Designing a nanobody against a thioredoxin family protein

The starting design is a nanobody that sits against a largely helical patch of a thioredoxin family protein from Uliginosibacterium sp., touching it with all three CDR loops and part of the framework. All structures and effects on binding described here come from computation, with nothing measured.

Target sequence: MSNLFVACLCAEWCGTCREYRPEFVRLGERFPQVAFVWVDIEDSPEVVDDLDVENFPSIVIQRGNDVLFYGPMLPQIGLLERLIQTYLALTDEEARAYVQGNSERLAWQGFADIRGRLPS

Starting nanobody: QVQLQESGGGLVQAGGSLRLSCAASAAISSFAYMGWYRQAPGKERAAAAAANRRGRTGAADSVKGRFTISRDNAKNTVYLQMNSLKPEDTAVYYCAASRTPGGEDDYWGQGTQVTVSS

Backbone model:
């Protein structure tokens, strides 16, 4: 069982989000070992405010509590799929080193660890 | 050309504290991320603490709870508060900054030596 978590941050009023969501759901069916969560920014305003989401879709990818990716992503599902495949190939040790590898990823650890803060 | 200048390093006994400063020649609000790296003798340079433009921060496991990065936009300065220092914290500390998200750190200071004696 993978410990990978993927959240898509979006809004119902956004046309791009409405078009992307079915692809996101279908991708999740292809990776049953990965947790996929669709987050409407109006349903989780406290979490979203901490992230300062500026563009949709925005993606958070975590392995356990480590944030592997945070940021906007072009709404082409193949980009997300390639990242997921790359991150699934990492060992725990490799993922730990990766998230501490530079200033940007290190900073993410302090604000984009949202996995435990989303409604169950 | 952006210049970063570290200061505040020195010799301190284990358990002590130091505050490093990094003065920037440009507005630090223009950087997407700023951080502190360190290089211990015989080791590769590693990120220790970092902050984004809005002041959200993270720290490496080896220093979490002991080191705190902060920023003062009015003074164009980033700080590293180092508490409960250990001999293994002995290193040259470098300030670094990235102007854009997704990029490598583009600007680096010259480094400041921190030596922690037992």
């Amino acid at each position: 069982m993978s410990n990978l978590f993927v959240a898509c941050l979006c809004a119902e009023w956004c046309g791009t989000c409405r078009e992307y969501r079915p692809e996101f759901v279908r991708l999740g069916e292809r990776f049953p070992q990965v947790a996929f969560v669709w987050v409407d920014i109006e349903d989780s305003p406290e979490v979203v405010d901490d992230l300062d989401v500026e563009n949709f879709p925005s993606i958070v990818i975590q392995r356990g509590n480590d944030v592997l990716f945070y940021g906007p992503m072009l709404p082409q599902i193949g980009l997300l799929e390639r990242l997921i495949q790359t991150y699934l190939a990492l060992t725990d040790e490799e993922a730990r080193a990766y998230v501490q590898g530079n200033s940007e990823r290190l900073a993410w650890q302090g604000f984009a660890d949202i996995r435990g803060r989303l409604p169950s | 050309q952006v210049q970063l200048q570290e200061s505040g390093g020195g010799l301190v006994q284990a358990g002590g504290s130091l505050r490093l400063s990094c003065a920037a020649s440009a507005a630090i609000s223009s950087f997407a991320y700023m951080g502190w790296y360190r290089q211990a003798p015989g080791k590769e340079r590693a990120a220790a603490a970092a902050a984004n433009r809005r002041g959200r921060t993270g720290a490496a496991d080896s220093v979490k709870g002991r080191f705190t990065i902060s920023r003062d936009n009015a003074k164009n300065t980033v700080y590293l508060q180092m508490n409960s220092l250990k001999p293994e914290d002995t290193a040259v500390y470098y300030c670094a900054a990235s102007r854009t998200p997704g990029g490598e750190d583009d600007y680096w200071g010259q480094g400041t030596q921190v030596t922690v004696s037992s």

Numbering runs sequentially along each chain and follows no antibody scheme. In CDR1, the binder's Tyr33 rests on target Glu104, Ala107 and Trp108, hydrogen bonding to the tryptophan. In CDR2, Ala50 lies against target Ser103, Leu106 and Ala107, while Arg54 and Arg56 form salt bridges with target Asp52 and Asp50, respectively. CDR3 hydrogen bonds to target Ser103 and Glu104, and framework residues Tyr37, Ala47 and Asp61 extend the interface. Each round mutates the current lead, initially this design, and is compared with it.

What does Arg54→His do in CDR2? Predicted affinity is about the same, so the lead stays. Histidine still touches target Asp52 but forms no salt bridge. The binder's Arg56 picks up that pairing, which may compensate.

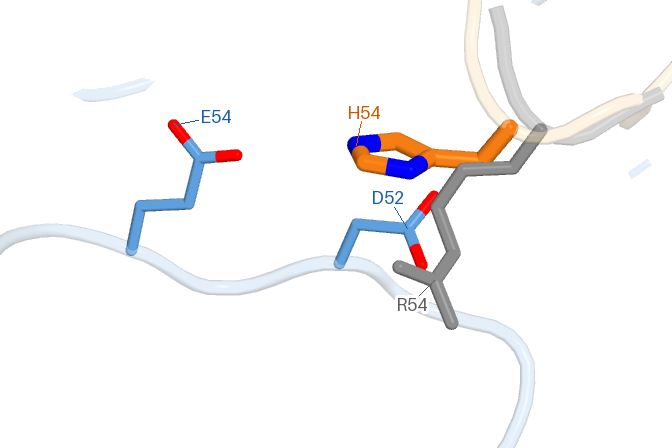
Arg54→His beside target Asp52 and Glu54, with the old side chain gray, the new one orange and target residues blue. The close-ups each come from a single predicted structure, whose polar contacts are dashed; the discussion ignores those that don't recur across predictions.

How does Gly103→Asp/Asp105→Gly fare in CDR3? The calculation strongly disfavors it, and it is dropped. Gly105 cannot keep the aspartate's hydrogen bond to target Ser103, and binder Ala50 loses target Ala107. The new Asp103 finds no lasting partner and may be repelled by target Glu104, which the glycine grazed.

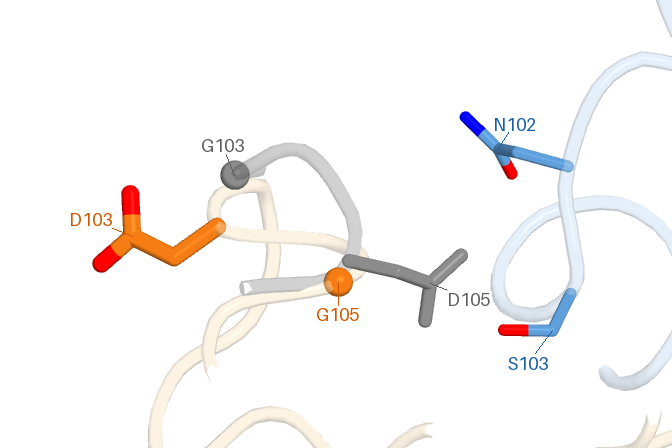
Gly103→Asp/Asp105→Gly with target Asn102 and Ser103.

What about Asp105→Glu? The calculation is essentially indifferent, and aspartate stays. The longer acid keeps the hydrogen bond to target Ser103 and adds one to its backbone, so either carboxylate seems to serve.

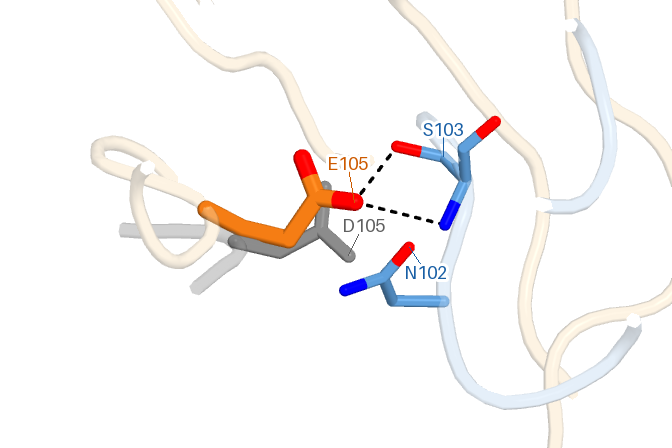
Asp105→Glu with target Asn102 and Ser103.

What comes of Ala50→Tyr/Ala59→Phe/Pro101→Tyr? It is expected to hurt badly and is discarded. The model can no longer place the binder reliably. Ala50 lay directly against the target helix, so a ring there might not fit, though the other two rings could also contribute.

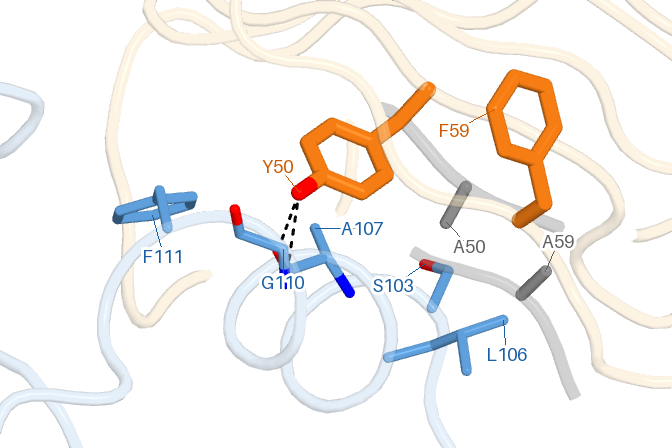
Ala50→Tyr/Ala59→Phe with target Ser103, Leu106, Ala107, Gly110 and Phe111.

Where does Thr57→Ser/Gly102→Arg/Gly103→Ser leave the design? Predicted affinity is higher, and this becomes the current lead. Arg102 keeps the glycine's backbone hydrogen bond to target Glu104, while its long side chain reaches target Phe69 and Pro72 and hydrogen bonds to the proline's backbone. Both new serines remain marginal contacts, and binder Ala50 loses target Leu106. The arginine is the likeliest contributor, although it is not tested alone.

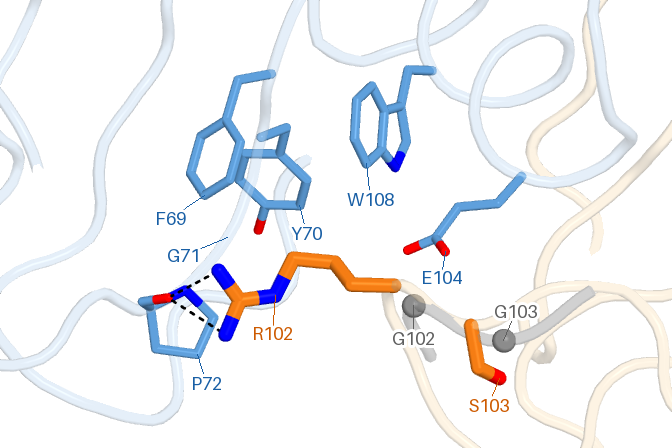
Gly102→Arg/Gly103→Ser with target Phe69, Pro72, Glu104 and Trp108.

Does Ala51→Gly make a difference? Hardly any is predicted, and alanine is kept. Either residue only brushes target Ala107. Gains and losses elsewhere may cancel: binder Ala50 regains target Leu106, for example, while binder Ala47 loses target Asn102.

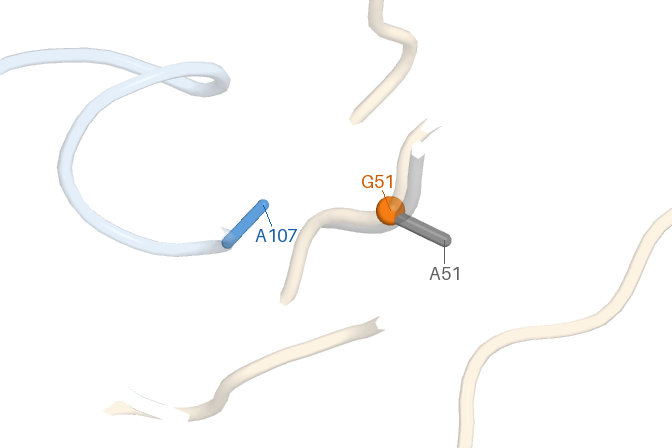
Ala51→Gly beside target Ala107.

How is Gly35→Ala/Arg56→Lys/Ser57→Gln received? It is disfavored by the calculation and set aside. Lys56 preserves the arginine's contacts with target Asp50 and Phe111, Ala35 now presses on target Ser103, and Gln57 stays peripheral. However, binder Tyr33 loses its packing against target Trp108, and Tyr37 and Ala47 lose target Asn102. The added bulk may shift how the binder sits.

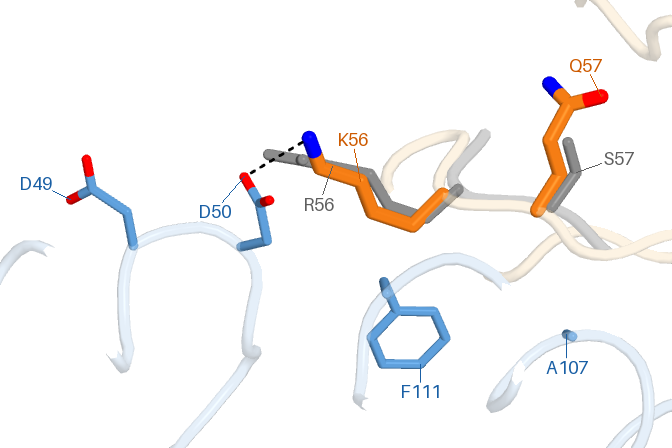
Arg56→Lys/Ser57→Gln with target Asp49, Asp50, Ala107 and Phe111.

What happens with Arg56→Tyr/Arg102→Lys? Predicted affinity is lower, so both arginines stay. Tyr56 still touches target Asp50 and Phe111, but a neutral hydrogen bond replaces the salt bridge. Lys102 keeps target Phe69 and gives up Pro72, instead contacting Trp108 and the Tyr70 backbone and forming a salt bridge with Glu104. These new contacts apparently do not repay the losses.

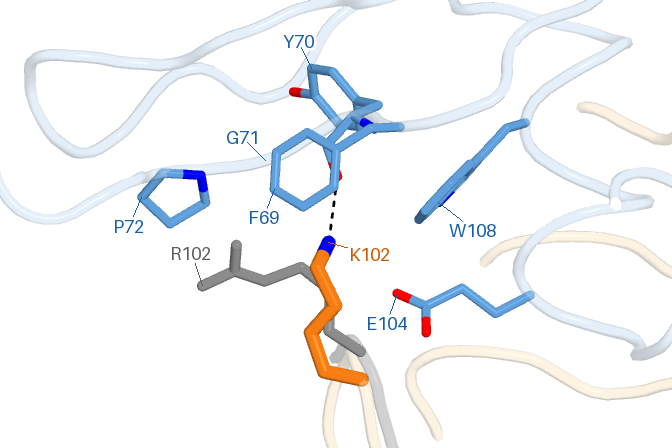
Arg102→Lys with target Phe69, Tyr70, Pro72, Glu104 and Trp108.

And Arg102→Ser/Glu104→Ser? This pair is expected to hurt and is not kept. Ser102 retains the backbone hydrogen bond to target Glu104 but is too short to reach target Phe69 and Pro72. At binder position 104, serine loses the glutamate's hydrogen bond to target Asn102. Either loss could matter.

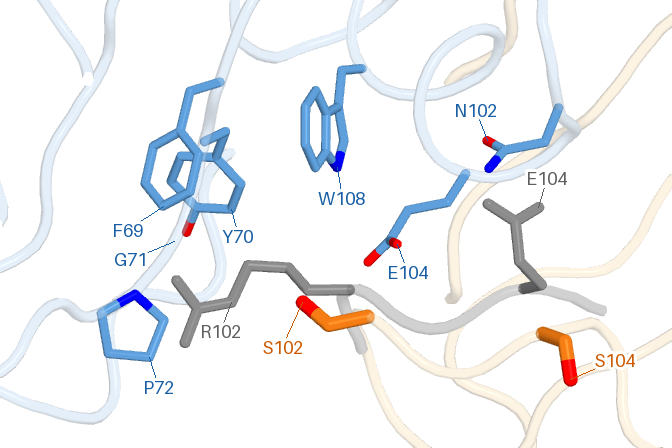
Arg102→Ser/Glu104→Ser with target Phe69, Pro72, Asn102 and Glu104.

What is the effect of Pro101→Glu/Asp105→Lys? The calculation disfavors it, leaving the lead unchanged. Lys105 loses the hydrogen bond to target Ser103, fitting a preference for an acid here. Glu101, like the proline, only skims target Glu104, but it brings a like charge close and may loosen the loop.

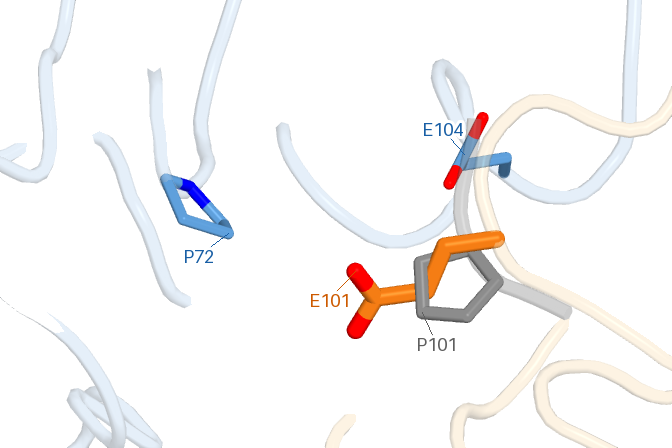
Pro101→Glu with target Pro72 and Glu104.

How does Ala51→Tyr turn out? Predicted affinity is far lower, and alanine stays. The ring gains nothing beyond the same faint touch on target Ala107, while binder Tyr33 loses its contacts with target Ala107 and Trp108, hydrogen bond included. Since glycine is tolerated at 51, the likely problem is bulk that displaces Tyr33.

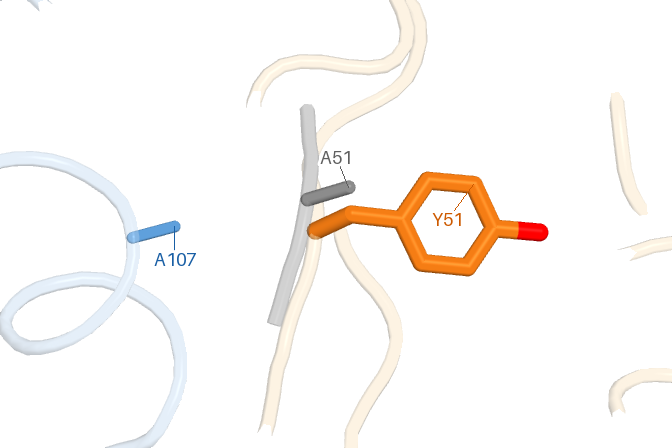
Ala51→Tyr beside target Ala107.

What follows from Ser57→Ala/Asp105→Ser? It is expected to hurt and is rejected. Position 57 keeps its light contact with target Ala107 and Gly110. Ser105, shorter and uncharged, lacks the aspartate's hydrogen bond to target Ser103, which is the more evident explanation.

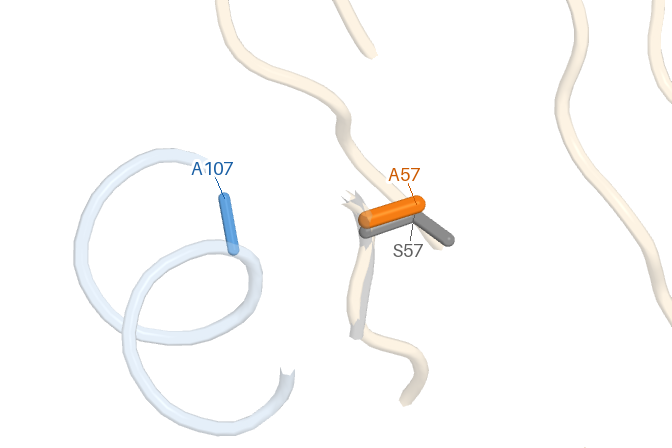
Ser57→Ala beside target Ala107.

What does the calculation make of Arg54→Trp/Arg102→Ile/Asp105→Leu? It strongly disfavors the set, and the lead stands. No dependable binding arrangement emerges. Three charged side chains that bonded to target Asp52, Pro72 and Ser103 become hydrophobic at once, so their effects cannot be separated.

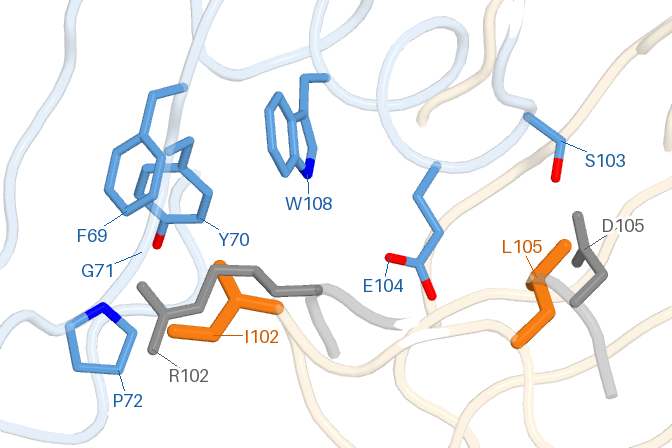
Arg102→Ile/Asp105→Leu with target Phe69, Pro72, Ser103 and Glu104.

How about Tyr33→Gln/Asn52→Thr/Gly58→Leu? Predicted affinity falls sharply, and none is retained. The binder's placement is again uncertain. The mutations remove the ring that lay against target Trp108, alter a contact with target Phe111 and add bulk beside target Leu106, any of which might be responsible.

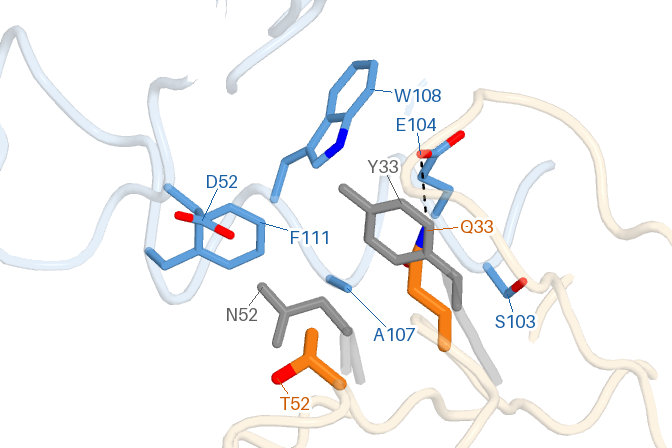
Tyr33→Gln/Asn52→Thr with target Glu104, Ala107, Trp108 and Phe111.

What does Gly58→Ala do alone? The calculation favors it, making it the current lead. Glycine only grazed the target helix, whereas alanine's methyl group nestles against target Leu106 and Gln109, apparently filling a small gap. Binder Tyr33 also gains target Phe111, Ala50 regains target Leu106, and Asp61 adds a backbone hydrogen bond to target Gln100.

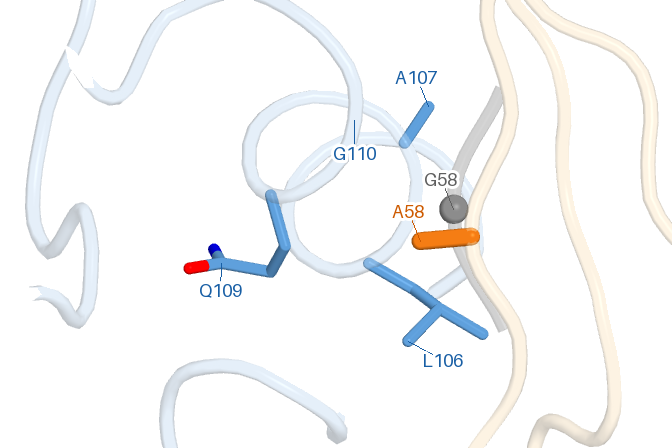
Gly58→Ala with target Leu106, Ala107, Gln109 and Gly110.

How does Arg53→Lys/Ser98→Gln compare? It is expected to help, and both mutations join the lead. Position 53 has no persistent target contact before or after. Ser98 had none either, but the longer Gln98 lies against target Glu104 and hydrogen bonds to it, an amide being a natural partner for a carboxylate. Binder Tyr37 also gains a hydrogen bond to target Ser103. The contacts point to glutamine as the probable cause.

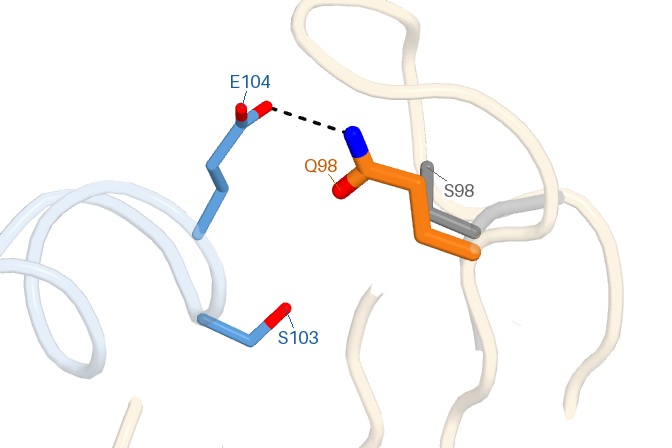
Ser98→Gln with target Ser103 and Glu104.

Does Ala59→Val/Ser103→Arg change the picture? Predicted affinity barely moves, and the lead is kept. Val59 only brushes target Leu106, as alanine did. Arg103 remains at the fringe of target Glu104, forming no salt bridge despite the opposite charge.

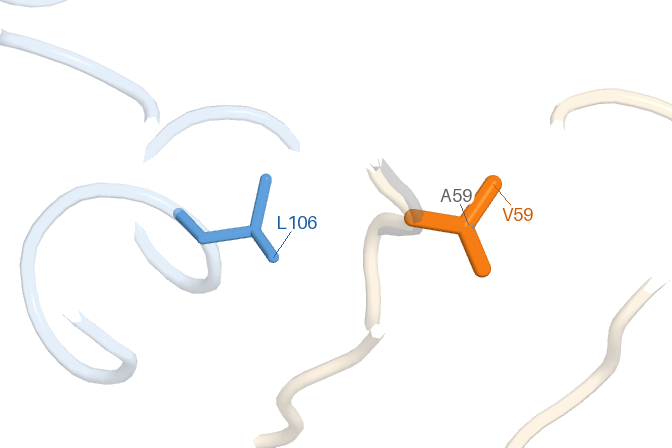
Ala59→Val beside target Leu106.

What results from Tyr33→Trp/Arg102→Lys/Ser103→Lys? It is heavily disfavored by the calculation and is dropped. The model finds no convincing fit. Tryptophan may be too large for the tyrosine's place among target Glu104, Ala107, Trp108 and Phe111, but the accompanying lysines leave that unproven.

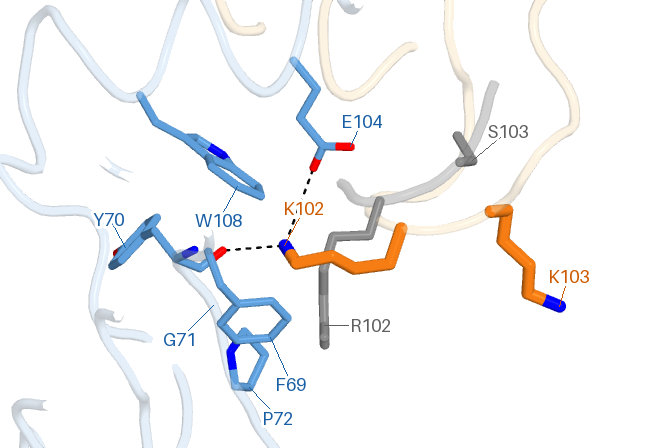
Arg102→Lys/Ser103→Lys with target Phe69, Pro72, Glu104 and Trp108.

And what of Tyr33→Asn? Predicted affinity is lower, so tyrosine stays. Asparagine hydrogen bonds to target Ser103 but gives up the ring's contacts with target Glu104, Ala107, Trp108 and Phe111. A small polar group seems unable to replace that broad packing.

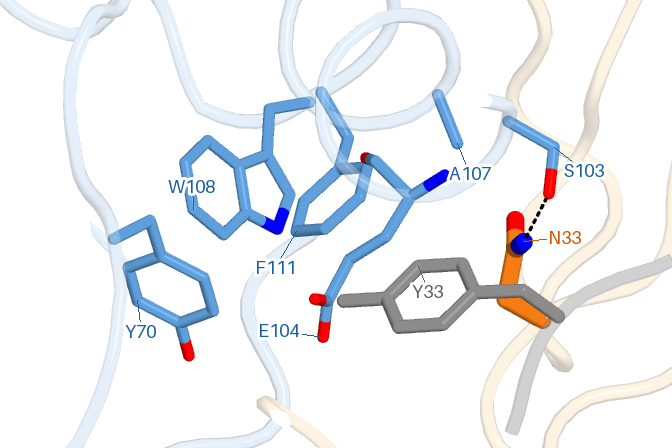
Tyr33→Asn with target Ser103, Glu104, Ala107, Trp108 and Phe111.

The best design overall carries Arg53→Lys/Thr57→Ser/Gly58→Ala/Ser98→Gln/Gly102→Arg/Gly103→Ser. Its interface is modelled with confidence, and the calculation favors it by a wide margin over the start.

Final nanobody: QVQLQESGGGLVQAGGSLRLSCAASAAISSFAYMGWYRQAPGKERAAAAAANKRGRSAAADSVKGRFTISRDNAKNTVYLQMNSLKPEDTAVYYCAAQRTPRSEDDYWGQGTQVTVSS

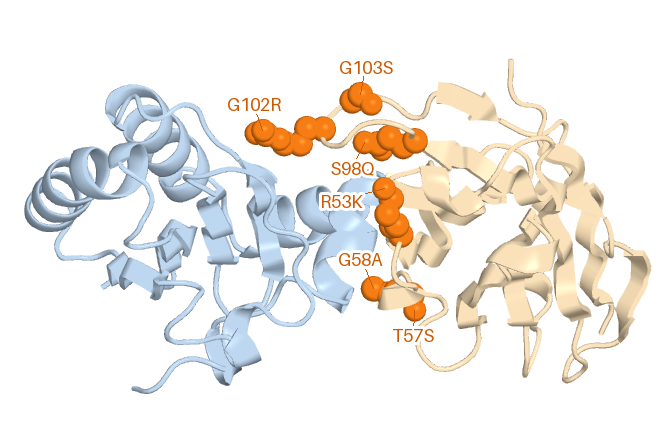
The whole final complex, with the target pale blue, the binder pale orange and side chains that differ from the start as orange spheres.

What, then, does this target want? Against its helix, the predictions favor tyrosine at binder position 33, spanning target Glu104, Ala107, Trp108 and Phe111, with small residues nearby: alanine at 50 and 58, and alanine or glycine at 51. In CDR3 they favor glutamine at 98 for target Glu104, arginine at 102 for target Phe69 and the Pro72 backbone, and an acid at 105 for target Ser103, though these preferences rest largely on combined mutations. The target's Asp50 and Asp52 pair with binder Arg56 and Arg54, with histidine tolerated at 54. In the framework, Tyr37 and Ala47 hold target Asn102, and Asp61 holds target Arg96 and Gln100. The predictions argue against bulk at 51 and probably 50, against replacing the tyrosine at 33, and against combinations that remove the arginine at 102 or the acid at 105.